# A helical minibinder on a methionine-rich sheet

How do you get a specific grip on a surface made largely of methionine? Its side chain is greasy and flexible, so it accommodates many partners while doing little to orient them. That was the problem posed by this target, a DUF4412 domain-containing protein from unclassified Candidatus Omnitrophota. The site was a methionine-rich sheet, bordered by loops, short helices and acidic residues.

The target sequence, possibly one domain of the protein: MRKKMFNVLSVVFVSMLLPTIRAEAQEFSAQMISRTGKETVNAKIYVAQDKVRMEMPESVMIIRRDKNLSWMLMPADKMYMEHPVDMSSSPKVSKNFDGEIERVAMGTEAVDGQPAEKFQVTYPEKGKNVSVYQWLRGGEIPIKVEAVDGTWSMEYEDLKTGPQPADLFEVPAEYEKFAMPGLGEMMKSFGGM

The starting binder, 63 residues forming two helices joined by a turn: MPFYSKEEIKFLRKIKKQIKIYIKLLKTAFGPKFAKIAKKLEKLSKKLKKEIKKLEKEIKKRK

Predicted structure:
């Protein structure tokens, strides 16, 4: 009896520490602010292993790389639509750009009141090379990205690193799947994309 | 072609509107990897637009 009680306490202590350590660099929540020209879009974002949740005033998008699908939730209607997608090459939130050609360190400056390492990064897009400024917190989390030509930017505010509750990436039980005859056939034609 | 109510078509319009907003968001996040998802959503948005137009014509014919 004593050894079992002692072993249970030890297991719980170790388990509580290990998930936090493994998740710190890749799991977080933040306010995402995206600017393109004169338009600004704000969303609350939650990032976990193979899962992303983006909250907007009228909808929630949940991306499930582990299931090769996405859900669009409509809270006012208590309904959601499922979109099957091939997610084998789909987004992870990471500092690296596909085909990255050059990364030049530009020093450290404050972003959202915290130090961030600034880089100029060049990568190929649509047959030409484009450059962005990227700010990394802790060398890992890209908390701000800005096109060098000034045409767009994205930044995180109120970044909170750490494990994200699994329930955030599920459709709540009170939601009904939007299912219509014919719509399912339309969605199947896009599912292999 | 299955019969759709005006309320169901209205819901599809709401979905399409929200997809357009997420396309903008995804195009400005973190380069090409998010752009691939945005492209898939663009194709879905265009197909939804075409299907909604077809459904609207079907409702008018029944009147």
């Amino acid at each position: 009896m004593r050894k079992k009680m002692f072993n249970v306490l030890s297991v719980v202590f170790v388990s509580m520490l290990l998930p936090t350590i493994r998740a710190e660099a890749q799991e977080f929540s933040a306010q995402m602010i995206s600017r393109t020209g004169k338009e600004t879009v704000n969303a609350k974002i939650y990032v976990a292993q193979d899962k992303v949740r983006m909250e907007m005033p009228e909808s929630v998008m949940i991306i499930r790389r582990d299931k090769n699908l996405s859900w669009m939730l409509m809270p006012a209607d208590k309904m959601y639509m499922e979109h099957p997608v091939d997610m084998s090459s789909s987004p992870k939130v990471s500092k690296n750009f596909d085909g990255e050609i050059e990364r030049v360190a530009m020093g450290t400056e404050a972003v959202d009141g915290q130090p961030a390492e600034k880089f100029q990064v060049t990568y190929p897009e649509k047959g030409k090379n484009v450059s962005v400024y990227q700010w990394l917190r802790g060398g890992e989390i890209p908390i701000k990205v800005e096109a060098v030509d000034g045409t767009w930017s994205m930044e995180y505010e109120d970044l909170k690193t750490g494990p994200q509750p699994a329930d955030l990436f599920e459709v709540p039980a009170e939601y009904e799947k939007f299912a219509m005859p014919g719509l399912g056939e339309m969605m199947k034609s896009f599912g292999g994309m | 072609m299955p019969f759709y109510s005006k309320e169901e078509i209205k819901f599809l319009r709401k979905i399409k509107k929200q997809i357009k907003i997420y396309i903008k968001l995804l195009k400005t996040a973190f380069g090409p990897k998010f752009a691939k998802i945005a492209k898939k959503l663009e194709k879905l948005s265009k197909k939804l637009k075409k299907e909604i137009k077809k459904l609207e014509k079907e409702i008018k014919k029944r009147k």

All structures and outcomes here were model predictions, and experiments might show something different. Each variant was made from the running best and compared with it, and every mutation was in the binder.

## The turn and the first helix

Let's begin in the turn, with F30G. The model judged this variant more likely to bind. The phenylalanine had rested against target V93, P142, V145, M154 and Y156, whereas glycine only grazed F97, Q134 and V145. Lost contacts hardly explain a gain, but perhaps the ring had crowded the site, or glycine let the turn bend more comfortably. F30G became the running best.

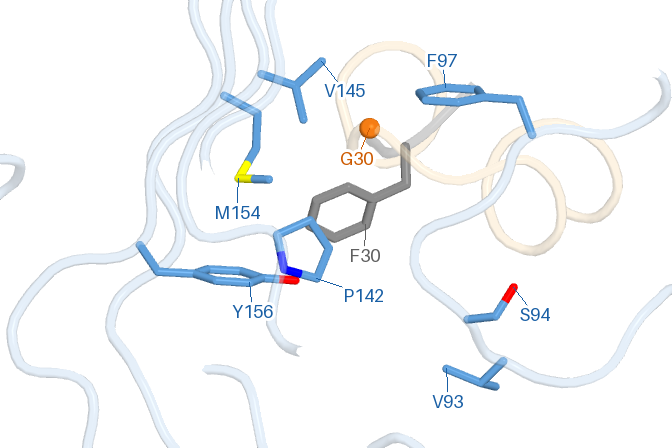
F30G near target V93, P142, V145, M154 and Y156, with the old side chain in gray, the new in orange and target residues in blue. Here and below, any dashes link polar atoms that lie close in one sampled model; the text follows the consensus of the predictions, so the two can differ.

F11S+Q18S+Y22I, all in the first helix, left the binder far less likely to bind, by the model. F11 had covered target M74, M79 and F178, Q18 had hydrogen-bonded to E58 and S59, and Y22 had lain among M54, M56, M61 and M72. Afterward, the binder could not be placed reliably at all. Shrinking all three probably stripped too much from the binding face, though their separate costs were unknown.

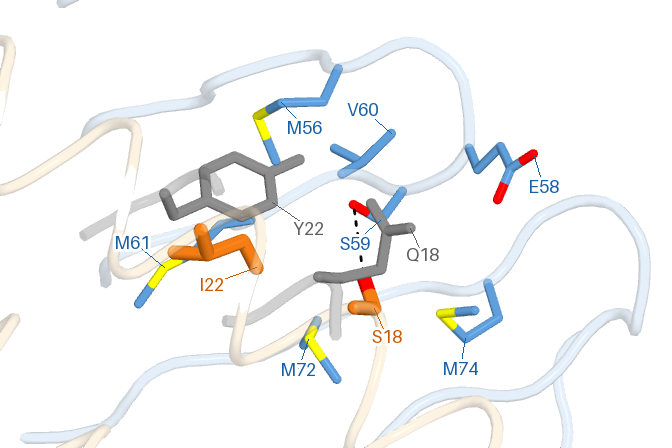
Y22I and Q18S near target M56, E58, S59, M61, M72 and M74.

With E8D+L25M+L41T, predicted binding also became far less likely. In the first helix, D8 still touched target F178, and M25 added M54 to leucine's partners, M32, V41 and M56. In the second, T41 left target M61 for M193, and the whole binder shifted. Putting a small polar residue against a methionine surface may have unseated it, but no mutation was isolated.

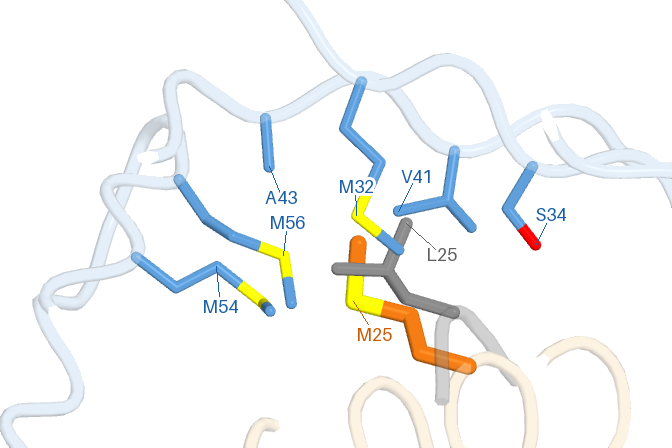
L25M near target M32, V41, M54 and M56.

I15V, in the first helix, lowered the modelled likelihood of binding. Isoleucine had touched target M72, M74 and M81; valine, one carbon smaller, missed M72. Binder Y4 also lost its hold on target P181. Either loss might have mattered in this particular design, and I15 stayed.

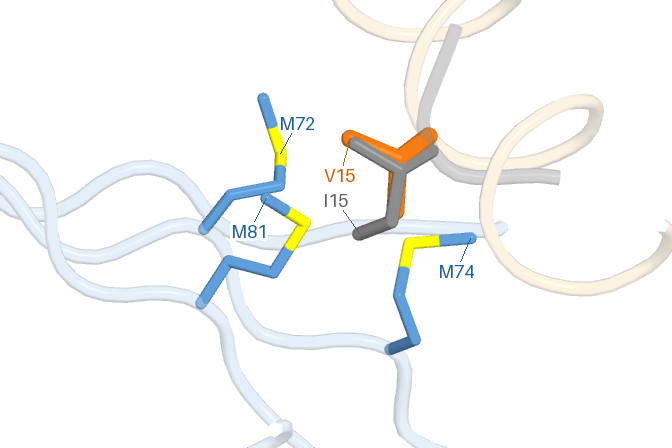
I15V beside target M72, M74 and M81.

Next came K14W+G30P+K40L, which the model found less likely to bind. In the first helix, W14 traded a salt bridge with target D77 for contacts with E58 and M74. In the turn, P30 reached target P142 and M154 and made a backbone hydrogen bond with S94, while in the second helix L40 moved from V85 to lie against M193. The missing charge pair or a stiffer turn could have outweighed those additions.

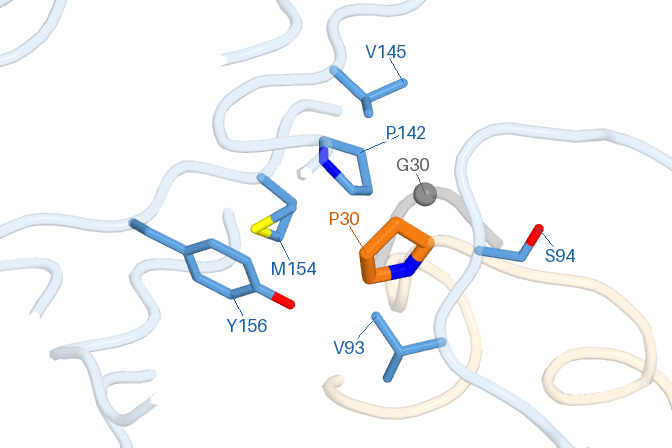
G30P near target S94, P142 and M154.

## The second helix and the middle of the sheet

K40F alone left the binder about as likely to bind, by the model. Phenylalanine kept lysine's contact with target V85 and gave up its hydrogen bond to the M193 backbone. The ring found no new partner here, and the mutation was not retained.

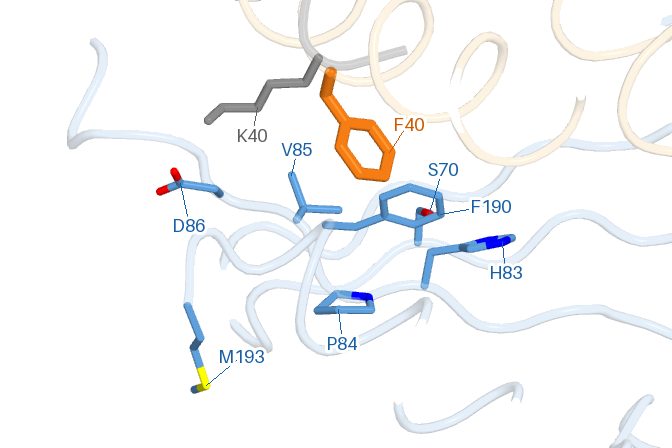
K40F near target H83, V85 and M193.

I21K+A29H+K33L made predicted binding more likely. K21 still lay against target M56, as lysine's long carbon chain allows. At the end of the first helix, H29 pressed against target M32 and M154 and hydrogen-bonded to Y156, where alanine had made little contact. Early in the second helix, L33 met target M87, K92 and V93, whereas lysine had only brushed R65. Better filling on both sides of the turn plausibly helped, and the three entered the running best together.

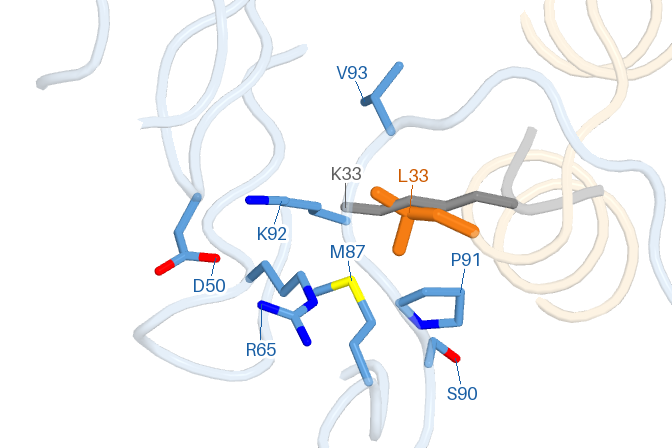
K33L near target R65, M87, K92 and V93.

The model rated I15A+L26K+T28R, all in the first helix, less likely to bind. A15 scarcely reached target M72, M74 and M81, and K26 brought a charge beside M54, leucine's former partner. R28 kept threonine's hydrogen bond to target S34 and added one to T36. That extra bond apparently could not repay the thinner hydrophobic packing or the misplaced charge.

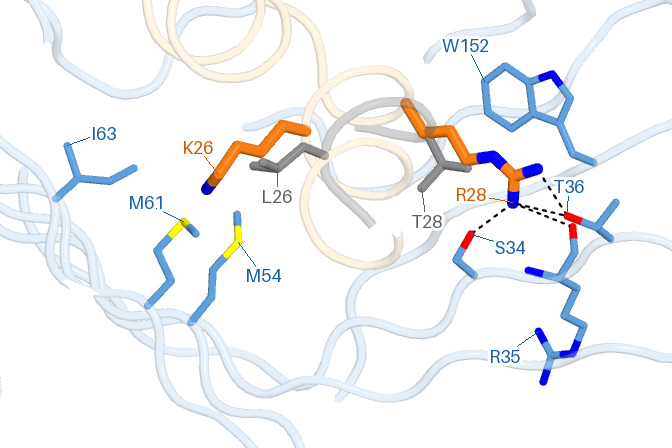
T28R and L26K near target S34, T36, M54 and W152.

For Y22F+G31S+K40F, the prediction was a binder more likely to bind. F22 gave up tyrosine's hydrogen bonds to target S59 and the M54 backbone, yet stayed among M54, M56, M61 and M72 and added V60. S31, like glycine before it, only skimmed a target loop. F40 now reached beyond target V85 to H83, M187 and F190. Since K40F had been neutral earlier, any benefit from it presumably depended on its surroundings. All three were carried forward.

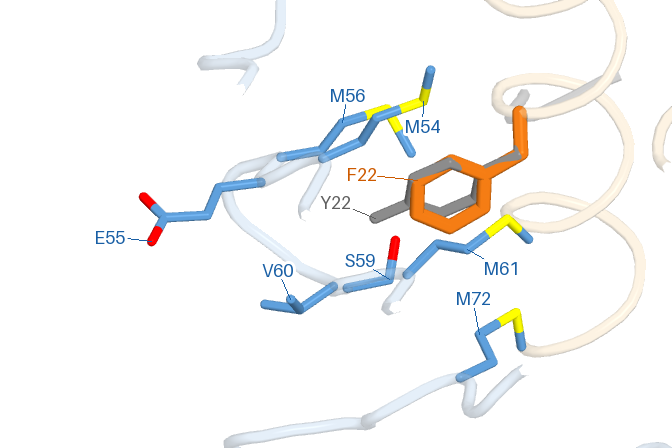
Y22F among target M54, M56, S59, V60, M61 and M72.

## Along the first helix and the acidic rim

I9L+L12F+I19M made no real difference to the modelled likelihood of binding. Position 9 had no stable target partner either way, F12 kept target F178 while exchanging M180 for P181, and M19 touched M72 just as isoleucine had. These hydrophobic swaps seemed interchangeable, and none was kept.

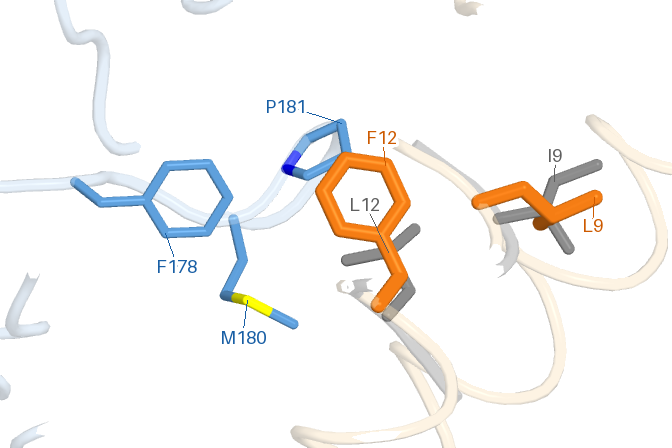
L12F and I9L, with target F178, M180 and P181.

K14R+I15V+E51F was likewise about as likely to bind as the running best, by the model. R14 preserved the salt bridge with target D77, and V15 lost M72 and F178. In the second helix, F51 met target M180, G182 and L183, where glutamate had merely grazed P181. Gains and losses might have cancelled, or each might have mattered little.

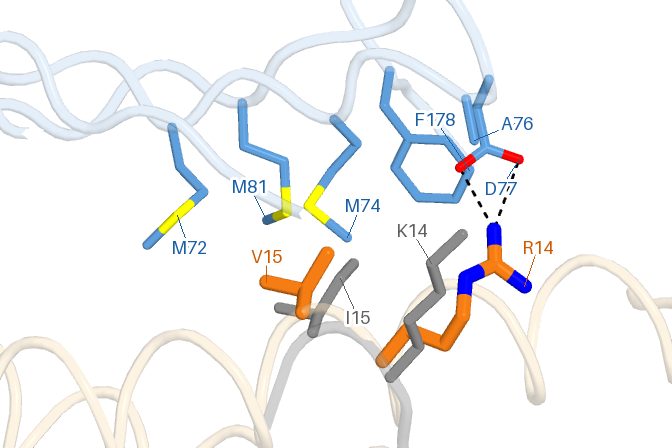
I15V and K14R near target M72, M74, D77, M81 and F178.

With Q18N+F40K+L44V, the predicted chance of binding again held level. The shorter N18 lost its hydrogen bonds to target E58 and S59, though it touched M56 and S59. K40 let go of target M187 and F190, and V44, in the second helix, withdrew from L183 and nearly from H83. A new salt bridge from binder K17 to target E58 may have compensated, but the contacts did not fully explain such tolerance.

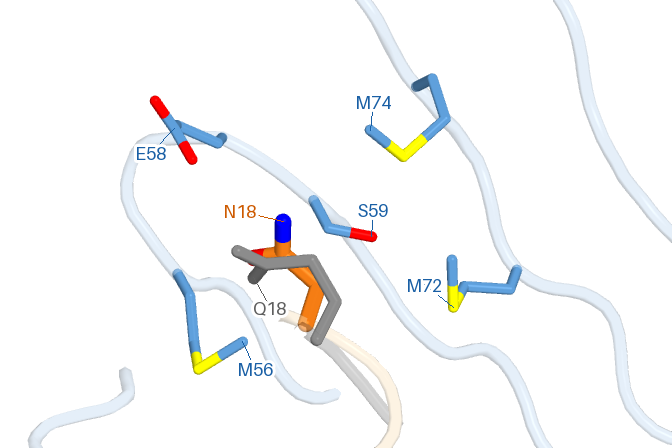
Q18N near target M56, E58 and S59.

K14R by itself was, in the model, neither more nor less likely to bind. Arginine reproduced both lysine's contact with target M74 and its salt bridge with D77. Either positive side chain apparently served, and lysine stayed.

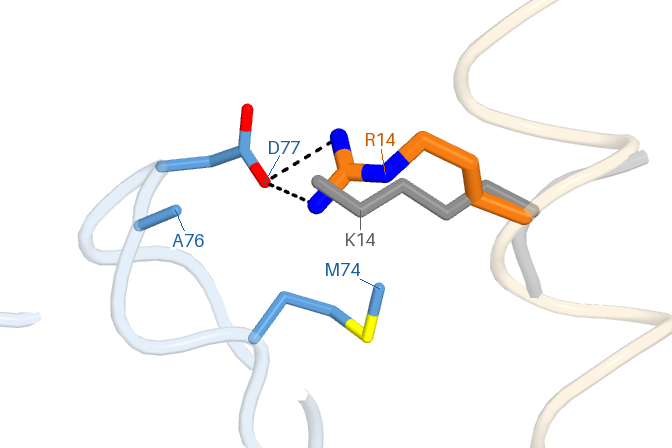
K14R beside target M74 and D77.

## The flanking loops, helices and methionines

K36P+L44V+E51I, all in the second helix, came out far less likely to bind in the model. K36 had hydrogen-bonded to the backbone of target D86, whereas proline only skirted S90 and P91. V44 exchanged target L183 for M187, and I51 gained L183, M186, M187 and F190. Proline was the natural suspect, since it lacks the backbone hydrogen a helix needs, and L44V had been tolerated in other company.

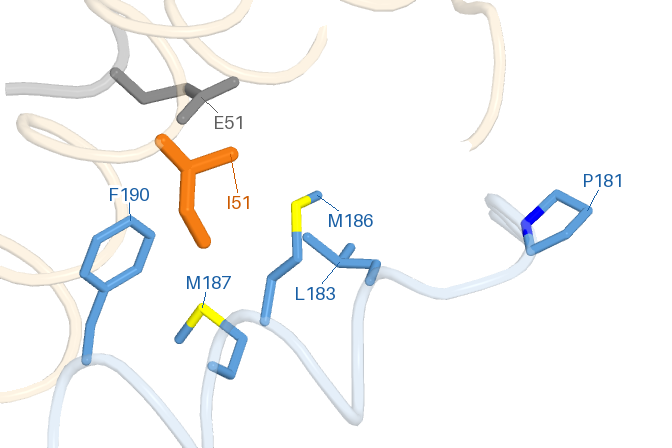
E51I near target L183, M186, M187 and F190.

The model also judged Q18N+S31T+L33R far less likely to bind. N18 kept a hydrogen bond to target S59 but lost E58, M72 and M74, while T31 stayed at the fringe of the interface. R33 abandoned leucine's partners, target R65 and M87, for S90, P91 and a salt bridge with D98. Q18N had appeared in a neutral variant, so the changes around the turn seemed the likelier cause.

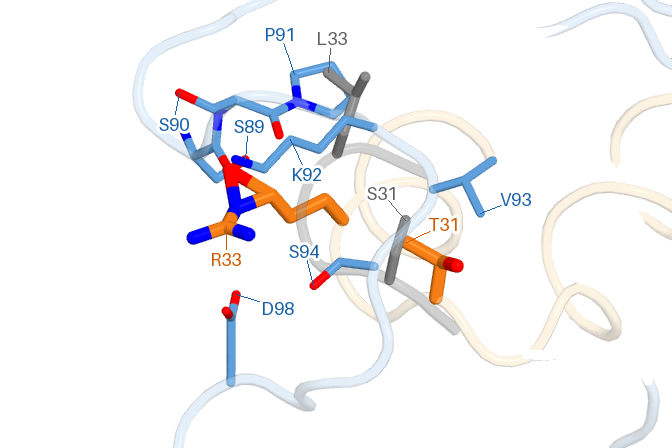
L33R and S31T near target S90, P91, V93 and D98.

After T28V+L33R+F40L, modelled binding was far less likely, and the binder had moved on the target. V28 kept threonine's contacts with target W152 and M154 but had no hydroxyl to bond with S34. R33 again left target R65 and M87, and L40 lost the ring's hold on H83, M187 and F190. Both variants containing L33R thus fared badly, suggesting that arginine was ill suited beside the target's own R65, although it was never tested alone.

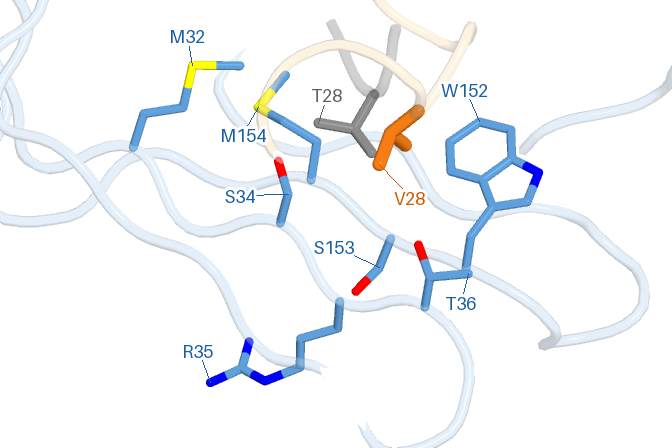
T28V near target S34, W152 and M154.

E51F on its own left the predicted likelihood of binding essentially unchanged. The ring again lay against target M180, G182 and L183, while binder I15, I19 and K21 each lost a target contact. Extra packing at this end apparently brought no net benefit.

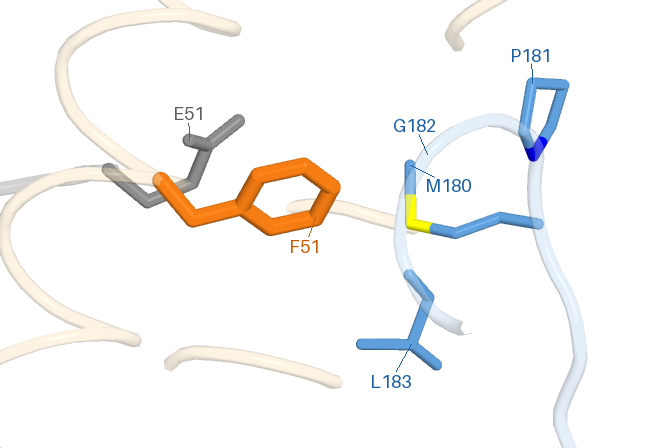
E51F beside target M180, G182 and L183.

I15V, tried singly on the current running best, was about as likely to bind, by the model. Valine lost target F178 but held M72, M74 and M81. The same mutation had hurt earlier, so its cost evidently depended on the rest of the design. Isoleucine stayed.

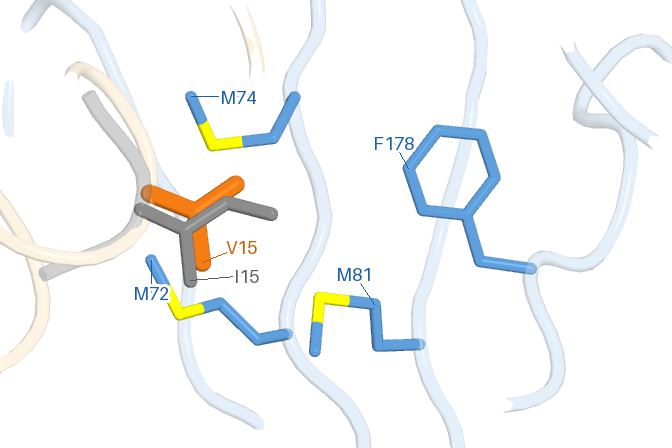
I15V near target M72, M74, M81 and F178.

## What this target wants from a binder

The overall best design carried I21K+Y22F+A29H+F30G+G31S+K33L+K40F. By the model, it was far more likely to bind than the start, and its interface was predicted with confidence.

Its sequence: MPFYSKEEIKFLRKIKKQIKKFIKLLKTHGSPLFAKIAKFLEKLSKKLKKEIKKLEKEIKKRK

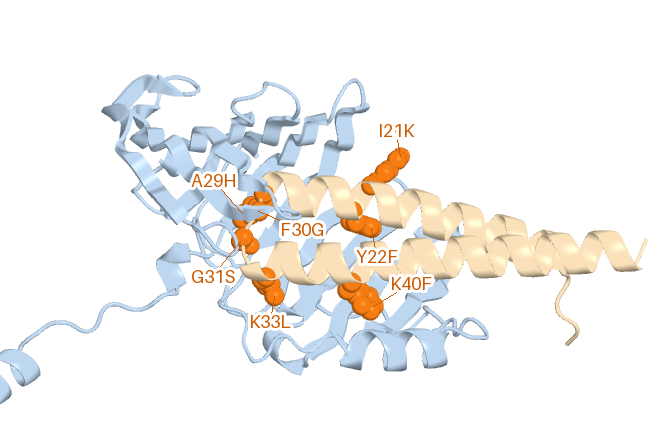
The final complex, with the target in pale blue, the binder in pale orange and side chains that differ from the start as orange spheres.

The predictions favored a continuous hydrophobic face on the binder's first helix, with F11, I15, F22, L25 and L26 covering the target's methionines. On the second helix, binder L33, F34, I37 and L41 extended that face, and F40 reached target M187 and F190, although lysine was tolerated there. Around the turn, they favored glycine over phenylalanine at binder position 30, the one gain traced to a single mutation, and histidine at 29 as part of a group.

Polar partners sat at the rim: lysine or arginine at binder position 14 for target D77, and a hydroxyl at 28 for target S34. Binder Q18 bonded to target E58 and S59, but did not appear indispensable.

The predictions disfavored variants that shrank several central side chains together, put lysine at 26, threonine at 41 or arginine at 33, or introduced proline into the turn or second helix. Those warnings all came from combined mutations, so they were inferences. Added bulk at binder positions 12 and 51 brought no predicted gain. What the model favored on this target was close hydrophobic cover over the sheet, with charge kept to the edges and a turn left uncrowded.